Engineer: Which surface does this nanobody cover on its target, Na+/H+ antiporter subunit E from Betaproteobacteria?

The target sequence is: MLHPAALVRLSLRFIAHCVLSGMATARIILRHRPARAGLVRLRTAPMSETGAAVLAALVSLTPGSSVIDIDPERREMLVHLLDLDSADATVAGIRRDFEPDVAALFPAGGRR

The starting nanobody is: QVQLQESGGGLVQAGGSLRLSCTTSGRNVDNYDISWFRQAPGEEREFVGAIRASGGSTYYADSVKGRFTISRDNAKNTFYLQMNSLKTEDTAVYYCAAEQPYYIVDDPEHVYWGQGTQVTVSS

Predicted starting complex, target first:
């Protein structure tokens, strides 16, 4: 059900993630560094379809990443990244800052 | 290359407990997610649970939540699946898998599988 602490924590982490991702994107632009954009696939924690949609929205709203496709059956997200060199950090951030709270707020329905 | 070997399977009575081990060899898997799957005869492979490389978060299928626990022994490159309150429907071949946290599309090698260990739960 609704978890006020998880909602507050998720909101604060989202804002911090947006600020950090925005600064990283601005640094790429300011340094005229060529960024290697690309597609990555990652497997999500078990969660409801609503949870997967919320996670995809949080990821897409952060600068430098956009969820292109979600495969709920395989629990996979296809993510376009502006800078593949930052993929390790981006995925770690998703797994640290968003995924656990989204999975807790929107648990899987008894399959998968 | 990563090679995974499961062990600890066997026959156990319903309500009992069993601990499976997944030992890695070859390449270090510190940066890999470790997952457990199971497959009963004639059925598709089913996700059981996983432990993330970063942060150590664990996730479980609803069918085993509260009964199974995944842990990692970093000193031994060994991962455990502790199975409690076993039921006859838990009978299956259990596999561990090592998966990169993400992979670039068109990159071919991203998941490695063990050979599996049989768990049989009798009533």
């Amino acid at each position: 059900m609704l978890h006020p602490a998880a909602l507050v924590r998720l909101s604060l982490r989202f804002i911090a993630h947006c600020v950090l991702s925005g600064m990283a994107t601005a640094r790429i632009i300011l340094r005229h560094r060529p960024a290697r954009a690309g597609l990555v696939r990652l497997r999500t924690a078990p969660m409801s379809e609503t949870g997967a949609a919320v996670l995809a929205a949080l990821v897409s709203l952060t600068p430098g990443s956009s969820v292109i496709d979600i495969d709920p059956e395989r629990r996979e997200m296809l993510v376009h990244l502006l800078d593949l060199d930052s993929a390790d950090a981006t995925v770690a951030g998703i797994r640290r800052d968003f995924e656990p709270d989204v999975a807790a707020l929107f648990p899987a329905g008894g399959r998968r | 290359q990563v090679q995974l070997q499961e062990s600890g399977g066997g026959l156990v009575q319903a309500g009992g407990s069993l601990r499976l081990s997944c030992t890695t060899s070859g390449r270090n898997v510190d940066n890999y997610d470790i997952s457990w799957f199971r497959q009963a005869p004639g059925e598709e492979r089913e996700f059981v649970g996983a432990i993330r490389a970063s942060g150590g978060s664990t996730y479980y299928a609803d069918s085993v939540k509260g009964r199974f626990t995944i842990s990692r022994d970093n000193a031994k490159n060994t991962f455990y699946l502790q199975m409690n309150s076993l039921k006859t429907e838990d009978t299956a071949v259990y596999y561990c898998a090592a998966e990169q946290p993400y992979y670039i599309v068109d990159d071919p090698e991203h998941v490695y599988w063990g050979q599996g260990t049989q768990v049989t739960v009798s009533s």

Analyst: It covers exposed strands, an adjoining loop and a neighboring helical face, where hydrophobic patches lie among charged side chains. Every structure and binding effect here is computed, not measured. Numbering is sequential along each chain, with no antibody scheme. Each variant is compared with the template, the best design so far.

Engineer: What happens with S54W in CDR2 and P101E in CDR3?

Analyst: The variant is predicted to bind more weakly. In the template, S54 grazes target R95, and the P101 backbone hydrogen-bonds to that arginine. The variant has no reliable pose, and neither substitution can be blamed alone.

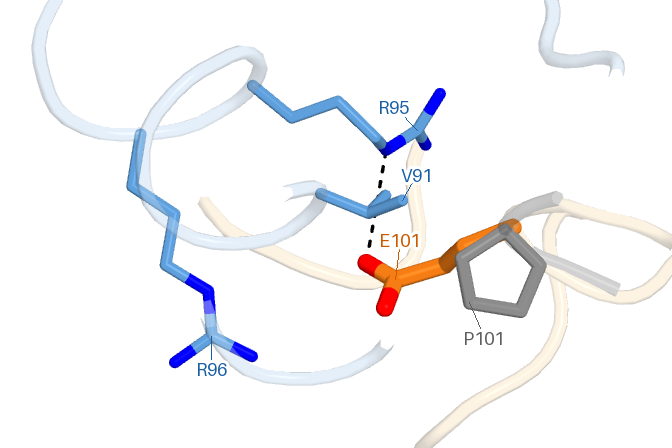
P101E is shown with the old side chain gray, the new one orange, and target V91, R95 and R96 blue. Each close-up shows one of several predicted models, with close polar atoms joined by dashes; the text follows the consensus of the predictions, so the two can differ.

Engineer: And Y59K, in CDR2?

Analyst: The modelled interface deteriorates sharply. Y59 rests on target A45 and P46. The lysine variant cannot be placed confidently, but a charged side chain probably suits this nonpolar loop patch poorly.

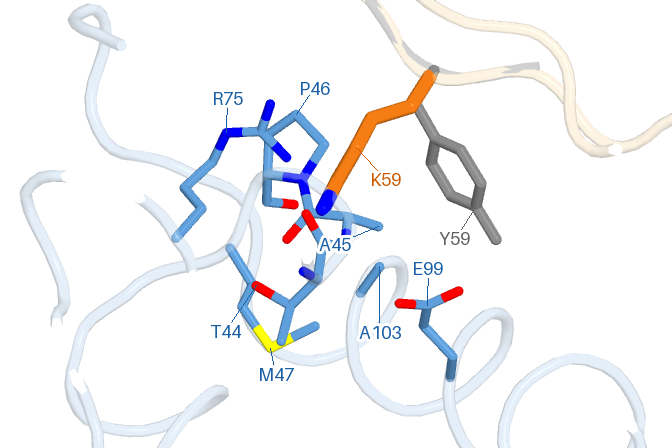
Y59K is laid onto the template's pose near target A45, P46 and R75.

Engineer: What about Y102V in CDR3?

Analyst: It is predicted to diminish binding greatly. Y102 lies against target V40, L42, A87, D88 and V91, and hydrogen-bonds to D88's side chain and backbone. The new pose is uncertain, but valine presumably lacks the reach to span strand and helix, and it has no hydroxyl.

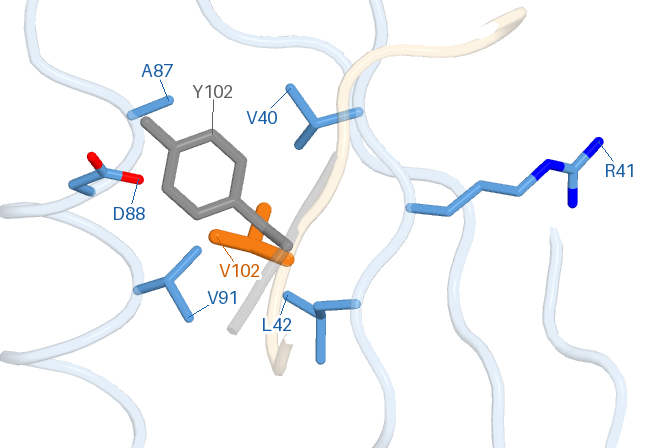
Y102V is shown among target V40, L42, A87, D88 and V91.

Engineer: How does V105I, further along CDR3, fare?

Analyst: Predicted binding is about the same, so the template stays. Both residues touch target L39 and form a backbone hydrogen bond with it. Isoleucine also reaches target V40, R41 and L78, without evident benefit.

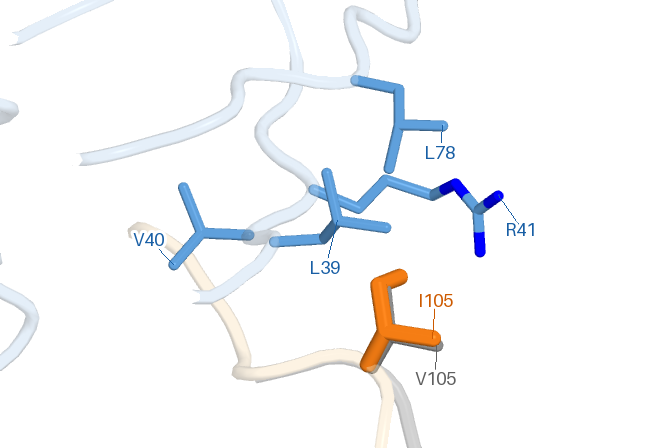
V105I is shown beside target L39, V40, R41 and L78.

Engineer: What does R52S do in CDR2?

Analyst: This variant is predicted to bind far more weakly. R52 forms a salt bridge with target E99, hydrogen-bonds to the backbone of target R43, and lies against target R95 despite their like charges. No dependable pose emerges with serine, which probably cannot replace that reach and charge.

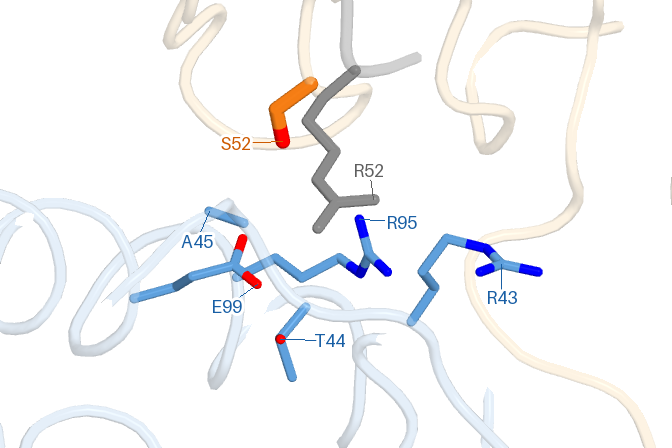
R52S is shown with target R43, R95 and E99.

Engineer: And Y59M together with P101E?

Analyst: The modelled interface deteriorates. M59 still covers target A45 and P46, while E101 trades proline's backbone hydrogen bond to target R95 for packing and a salt bridge. Binder R52 loses its hydrogen bond to target R43. A new charge pair thus guarantees no net gain, though the two substitutions' effects cannot be separated.

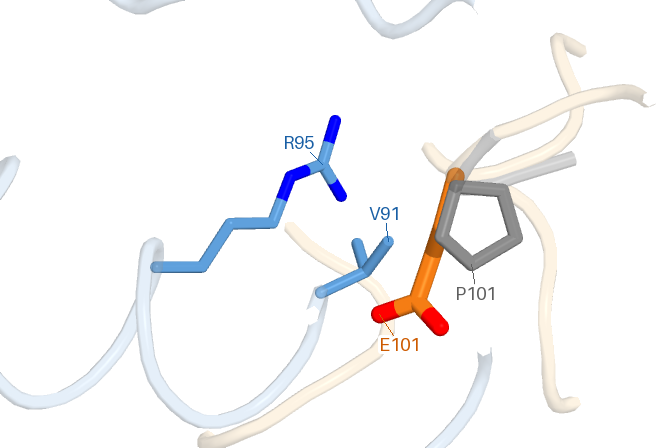
P101E is shown beside target V91 and R95.

Engineer: What about R52N with Y103F in CDR3?

Analyst: The pair is predicted to diminish binding, and leaves the pose unresolved. Template Y103 lies against target R41 and pairs with its backbone, which phenylalanine could in principle also do. Asparagine cannot keep R52's salt bridge to target E99, making it the likelier cause.

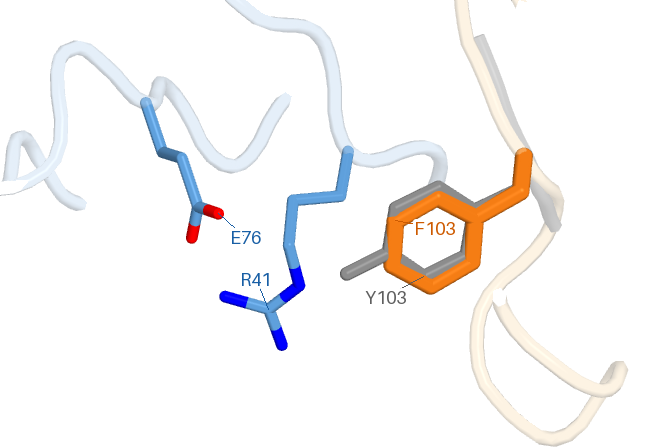
Y103F is shown with target R41 and E76.

Engineer: How does V105P compare?

Analyst: It is predicted to bind more tightly and becomes the template. Proline gives up valine's backbone hydrogen bond to target L39 but nestles against both L39 and V40. Its ring may steady CDR3, although the contacts alone do not explain the gain.

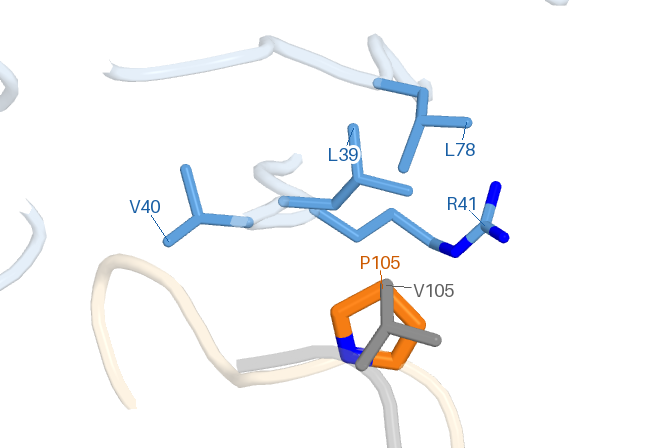
V105P is shown beside target L39, V40, R41 and L78.

Engineer: What follows from R52K with I104L in CDR3?

Analyst: The modelled interface deteriorates. K52 keeps the salt bridge to target E99, but its packing moves from target R95 to A45 while it stays near R95's positive charge. L104 touches target L84 as isoleucine does, and binder P105 loses target V40. Charge alone may be insufficient at position 52, though I104L could contribute.

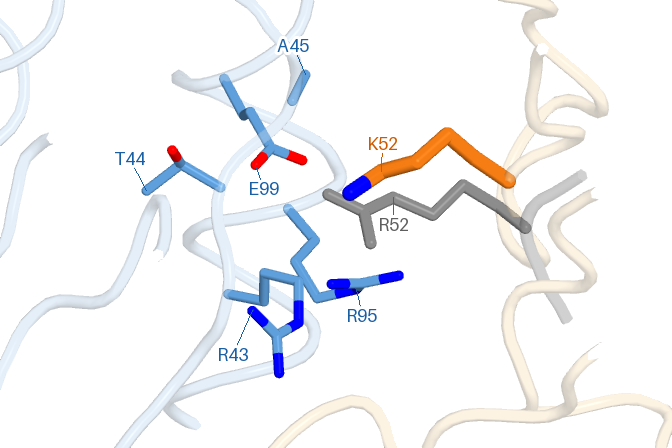
R52K is shown with target A45, R95 and E99.

Engineer: And S57R in CDR2 with Q100L in CDR3?

Analyst: Together they are predicted to boost binding, and both enter the template. S57 has no stable contact, whereas arginine reaches target P100 on the helical face. Neither glutamine nor leucine at binder position 100 makes a lasting contact, and binder P101 loses its packing against target R95. The arginine's reach is a plausible explanation, but no variant isolates it.

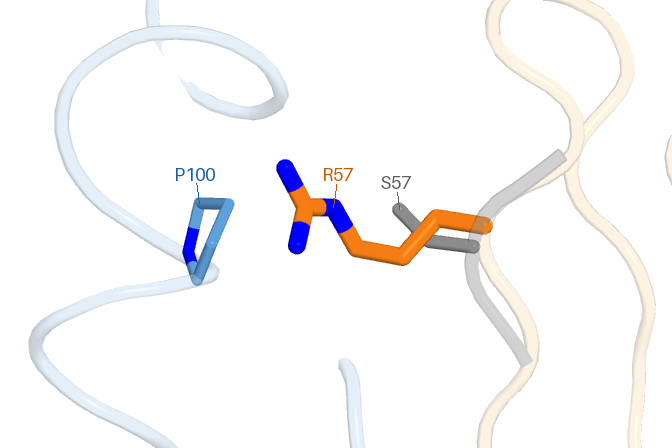
S57R is shown beside target P100.

Engineer: What does P101G do?

Analyst: Predicted binding is essentially unchanged, so proline stays. P101 only brushes the target, while glycine pairs with the backbone of target R43. Binder E99, L100 and Y103 also gain polar contacts with target R75, R43 and E76, respectively. Glycine's flexibility might offset these additions.

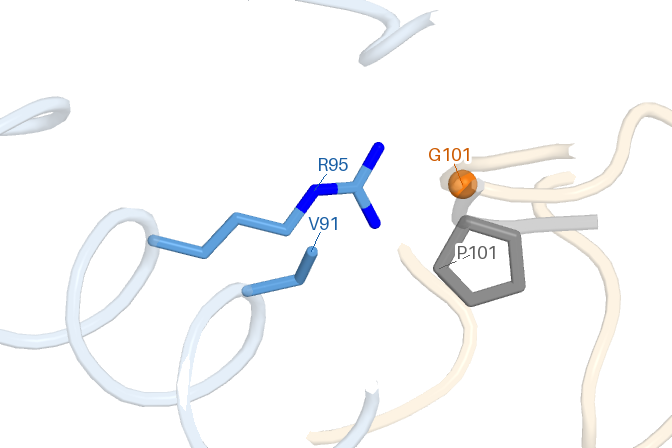
P101G is shown near target V91 and R95.

Engineer: What about R52G?

Analyst: The variant is predicted to bind far more weakly. Glycine loses the salt bridge to target E99 and scarcely reaches target R95. Binder P101 and Y102 gain contacts, which apparently cannot make up for the missing arginine.

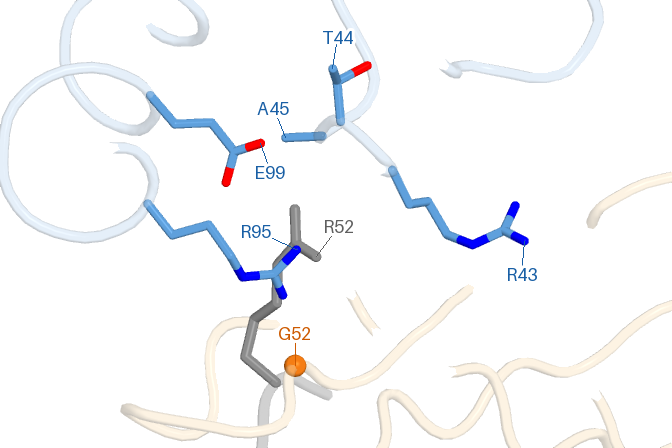
R52G is shown with target R43, R95 and E99.

Engineer: And R52K combined with P101V?

Analyst: That is predicted to diminish binding. Unlike arginine, K52 holds no consistent contact, while V101 replaces proline's light touches with a backbone bond to target R43 and packing against target R95. The nanobody shifts: CDR1 gains hydrogen bonds to target D88 and R95, but binder F47 leaves target P46 and R75, and binder R57 leaves target P100. Either substitution could drive the shift.

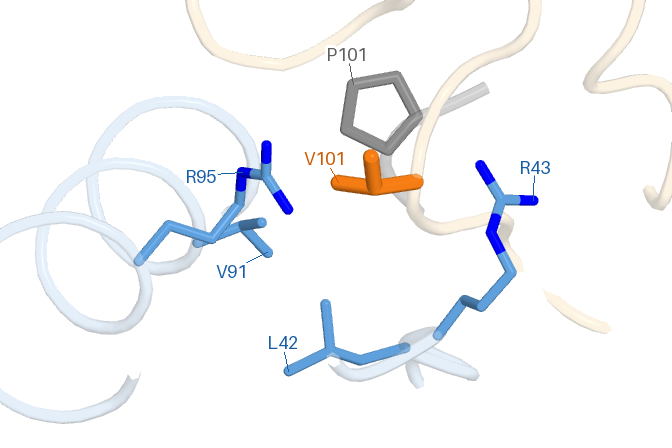
P101V is shown among target L42, R43, V91 and R95.

Engineer: How does P105L fare?

Analyst: The modelled interface is about as good as before, and the template keeps proline. Leucine retains target L39 and exchanges V40 for R41 and L78. CDR3 gains polar contacts with target R43 and R75, while binder I104 loses target L84. These changes may roughly cancel.

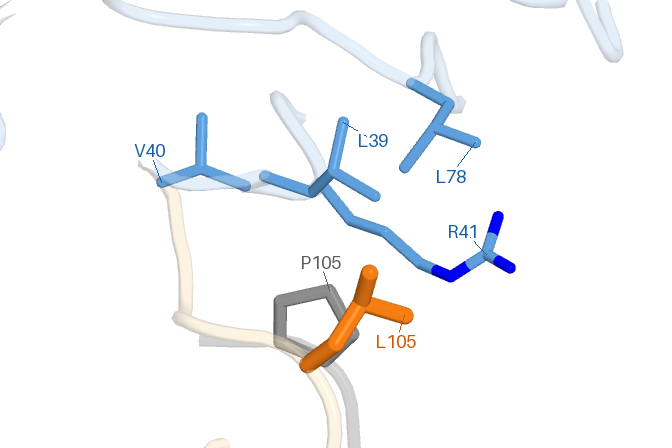
P105L is shown beside target L39, V40, R41 and L78.

Engineer: What happens with Y103D?

Analyst: It is predicted to diminish binding greatly. Aspartate keeps tyrosine's backbone pairing and packing with target R41, and even adds a salt bridge. Elsewhere, binder I104 loses target L84 and binder P101 gains a hydrogen bond to target R95. These contacts do not explain so large a drop; losing the aromatic surface and stripping water from a carboxylate may both be costly.

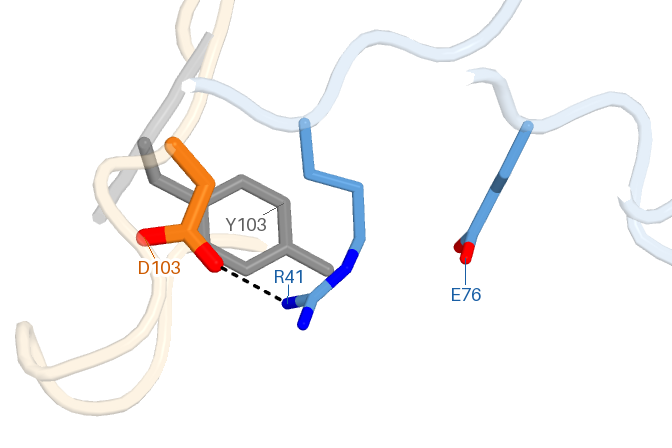
Y103D is shown with target R41 and E76.

Engineer: What does Y102V do on the present template?

Analyst: It is again predicted to bind more weakly. Valine keeps target V40 and V91 but loses A87 and D88, including the hydrogen bond. New contacts elsewhere do not compensate, supporting the idea that tyrosine's length and hydroxyl matter.

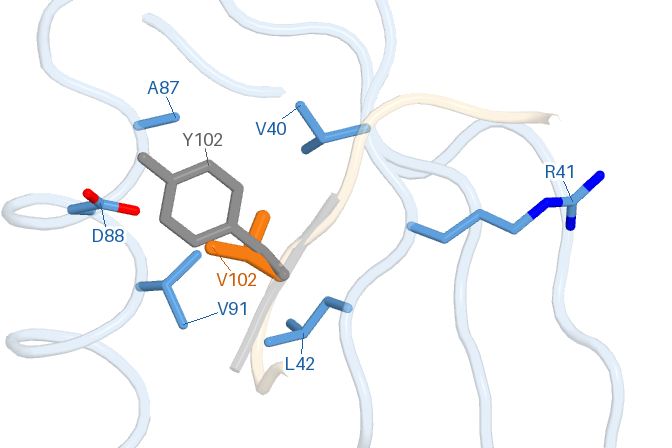
Y102V is shown among target V40, A87, D88 and V91.

Engineer: And S54E?

Analyst: The modelled interface improves, and the substitution is kept. Serine has no persistent contact here, and glutamate only skims target A92. Elsewhere, binder E99 gains a salt bridge to target R75, and the backbones of binder L100 and P101 hydrogen-bond to target R43. The benefit may be indirect, but similar contacts accompany P101G and P105L without a gain, so its cause remains unclear.

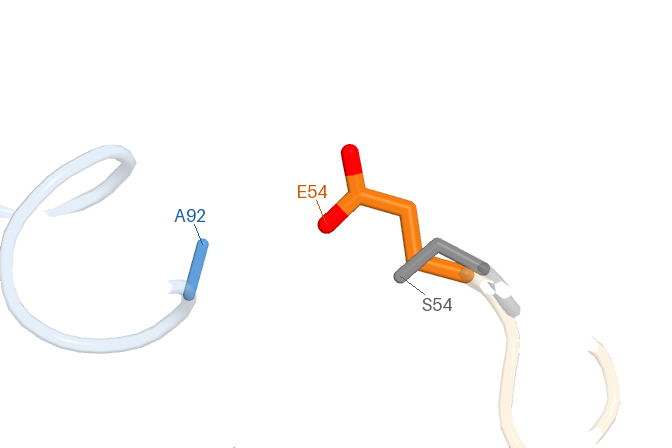
S54E is shown beside target A92.

Engineer: Which design is best overall?

Analyst: The one carrying S54E, S57R, Q100L and V105P. It is predicted to bind far more tightly than the start, with a confidently modelled interface.

Its sequence is: QVQLQESGGGLVQAGGSLRLSCTTSGRNVDNYDISWFRQAPGEEREFVGAIRAEGGRTYYADSVKGRFTISRDNAKNTFYLQMNSLKTEDTAVYYCAAELPYYIPDDPEHVYWGQGTQVTVSS

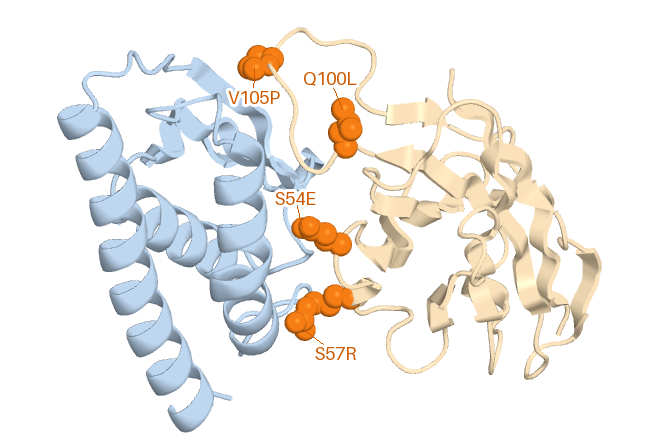
The final complex shows the target in pale blue and the binder in pale orange, with side chains that differ from the start as orange spheres.

Engineer: So what does this target want from a binder?

Analyst: The predictions favor arginine at binder position 52, pairing with target E99 and lying against target R95. They also favor tyrosines at 59, over target A45 and P46; at 102, spanning target V40 to D88; and at 103, along target R41. Supporting contacts, never varied here, include binder F47 on target P46 and R75, and salt bridges from binder D33 and E99 to the target's arginines.

Around that core, the predictions favor glutamate at 54, arginine at 57 together with leucine at 100, and proline or leucine at 105 against target L39. Position 101 accepts proline or glycine. They argue against shortening the side chains at 52 and 102, putting lysine at 59 or aspartate at 103, and assuming that an added salt bridge or hydrogen bond makes a better design.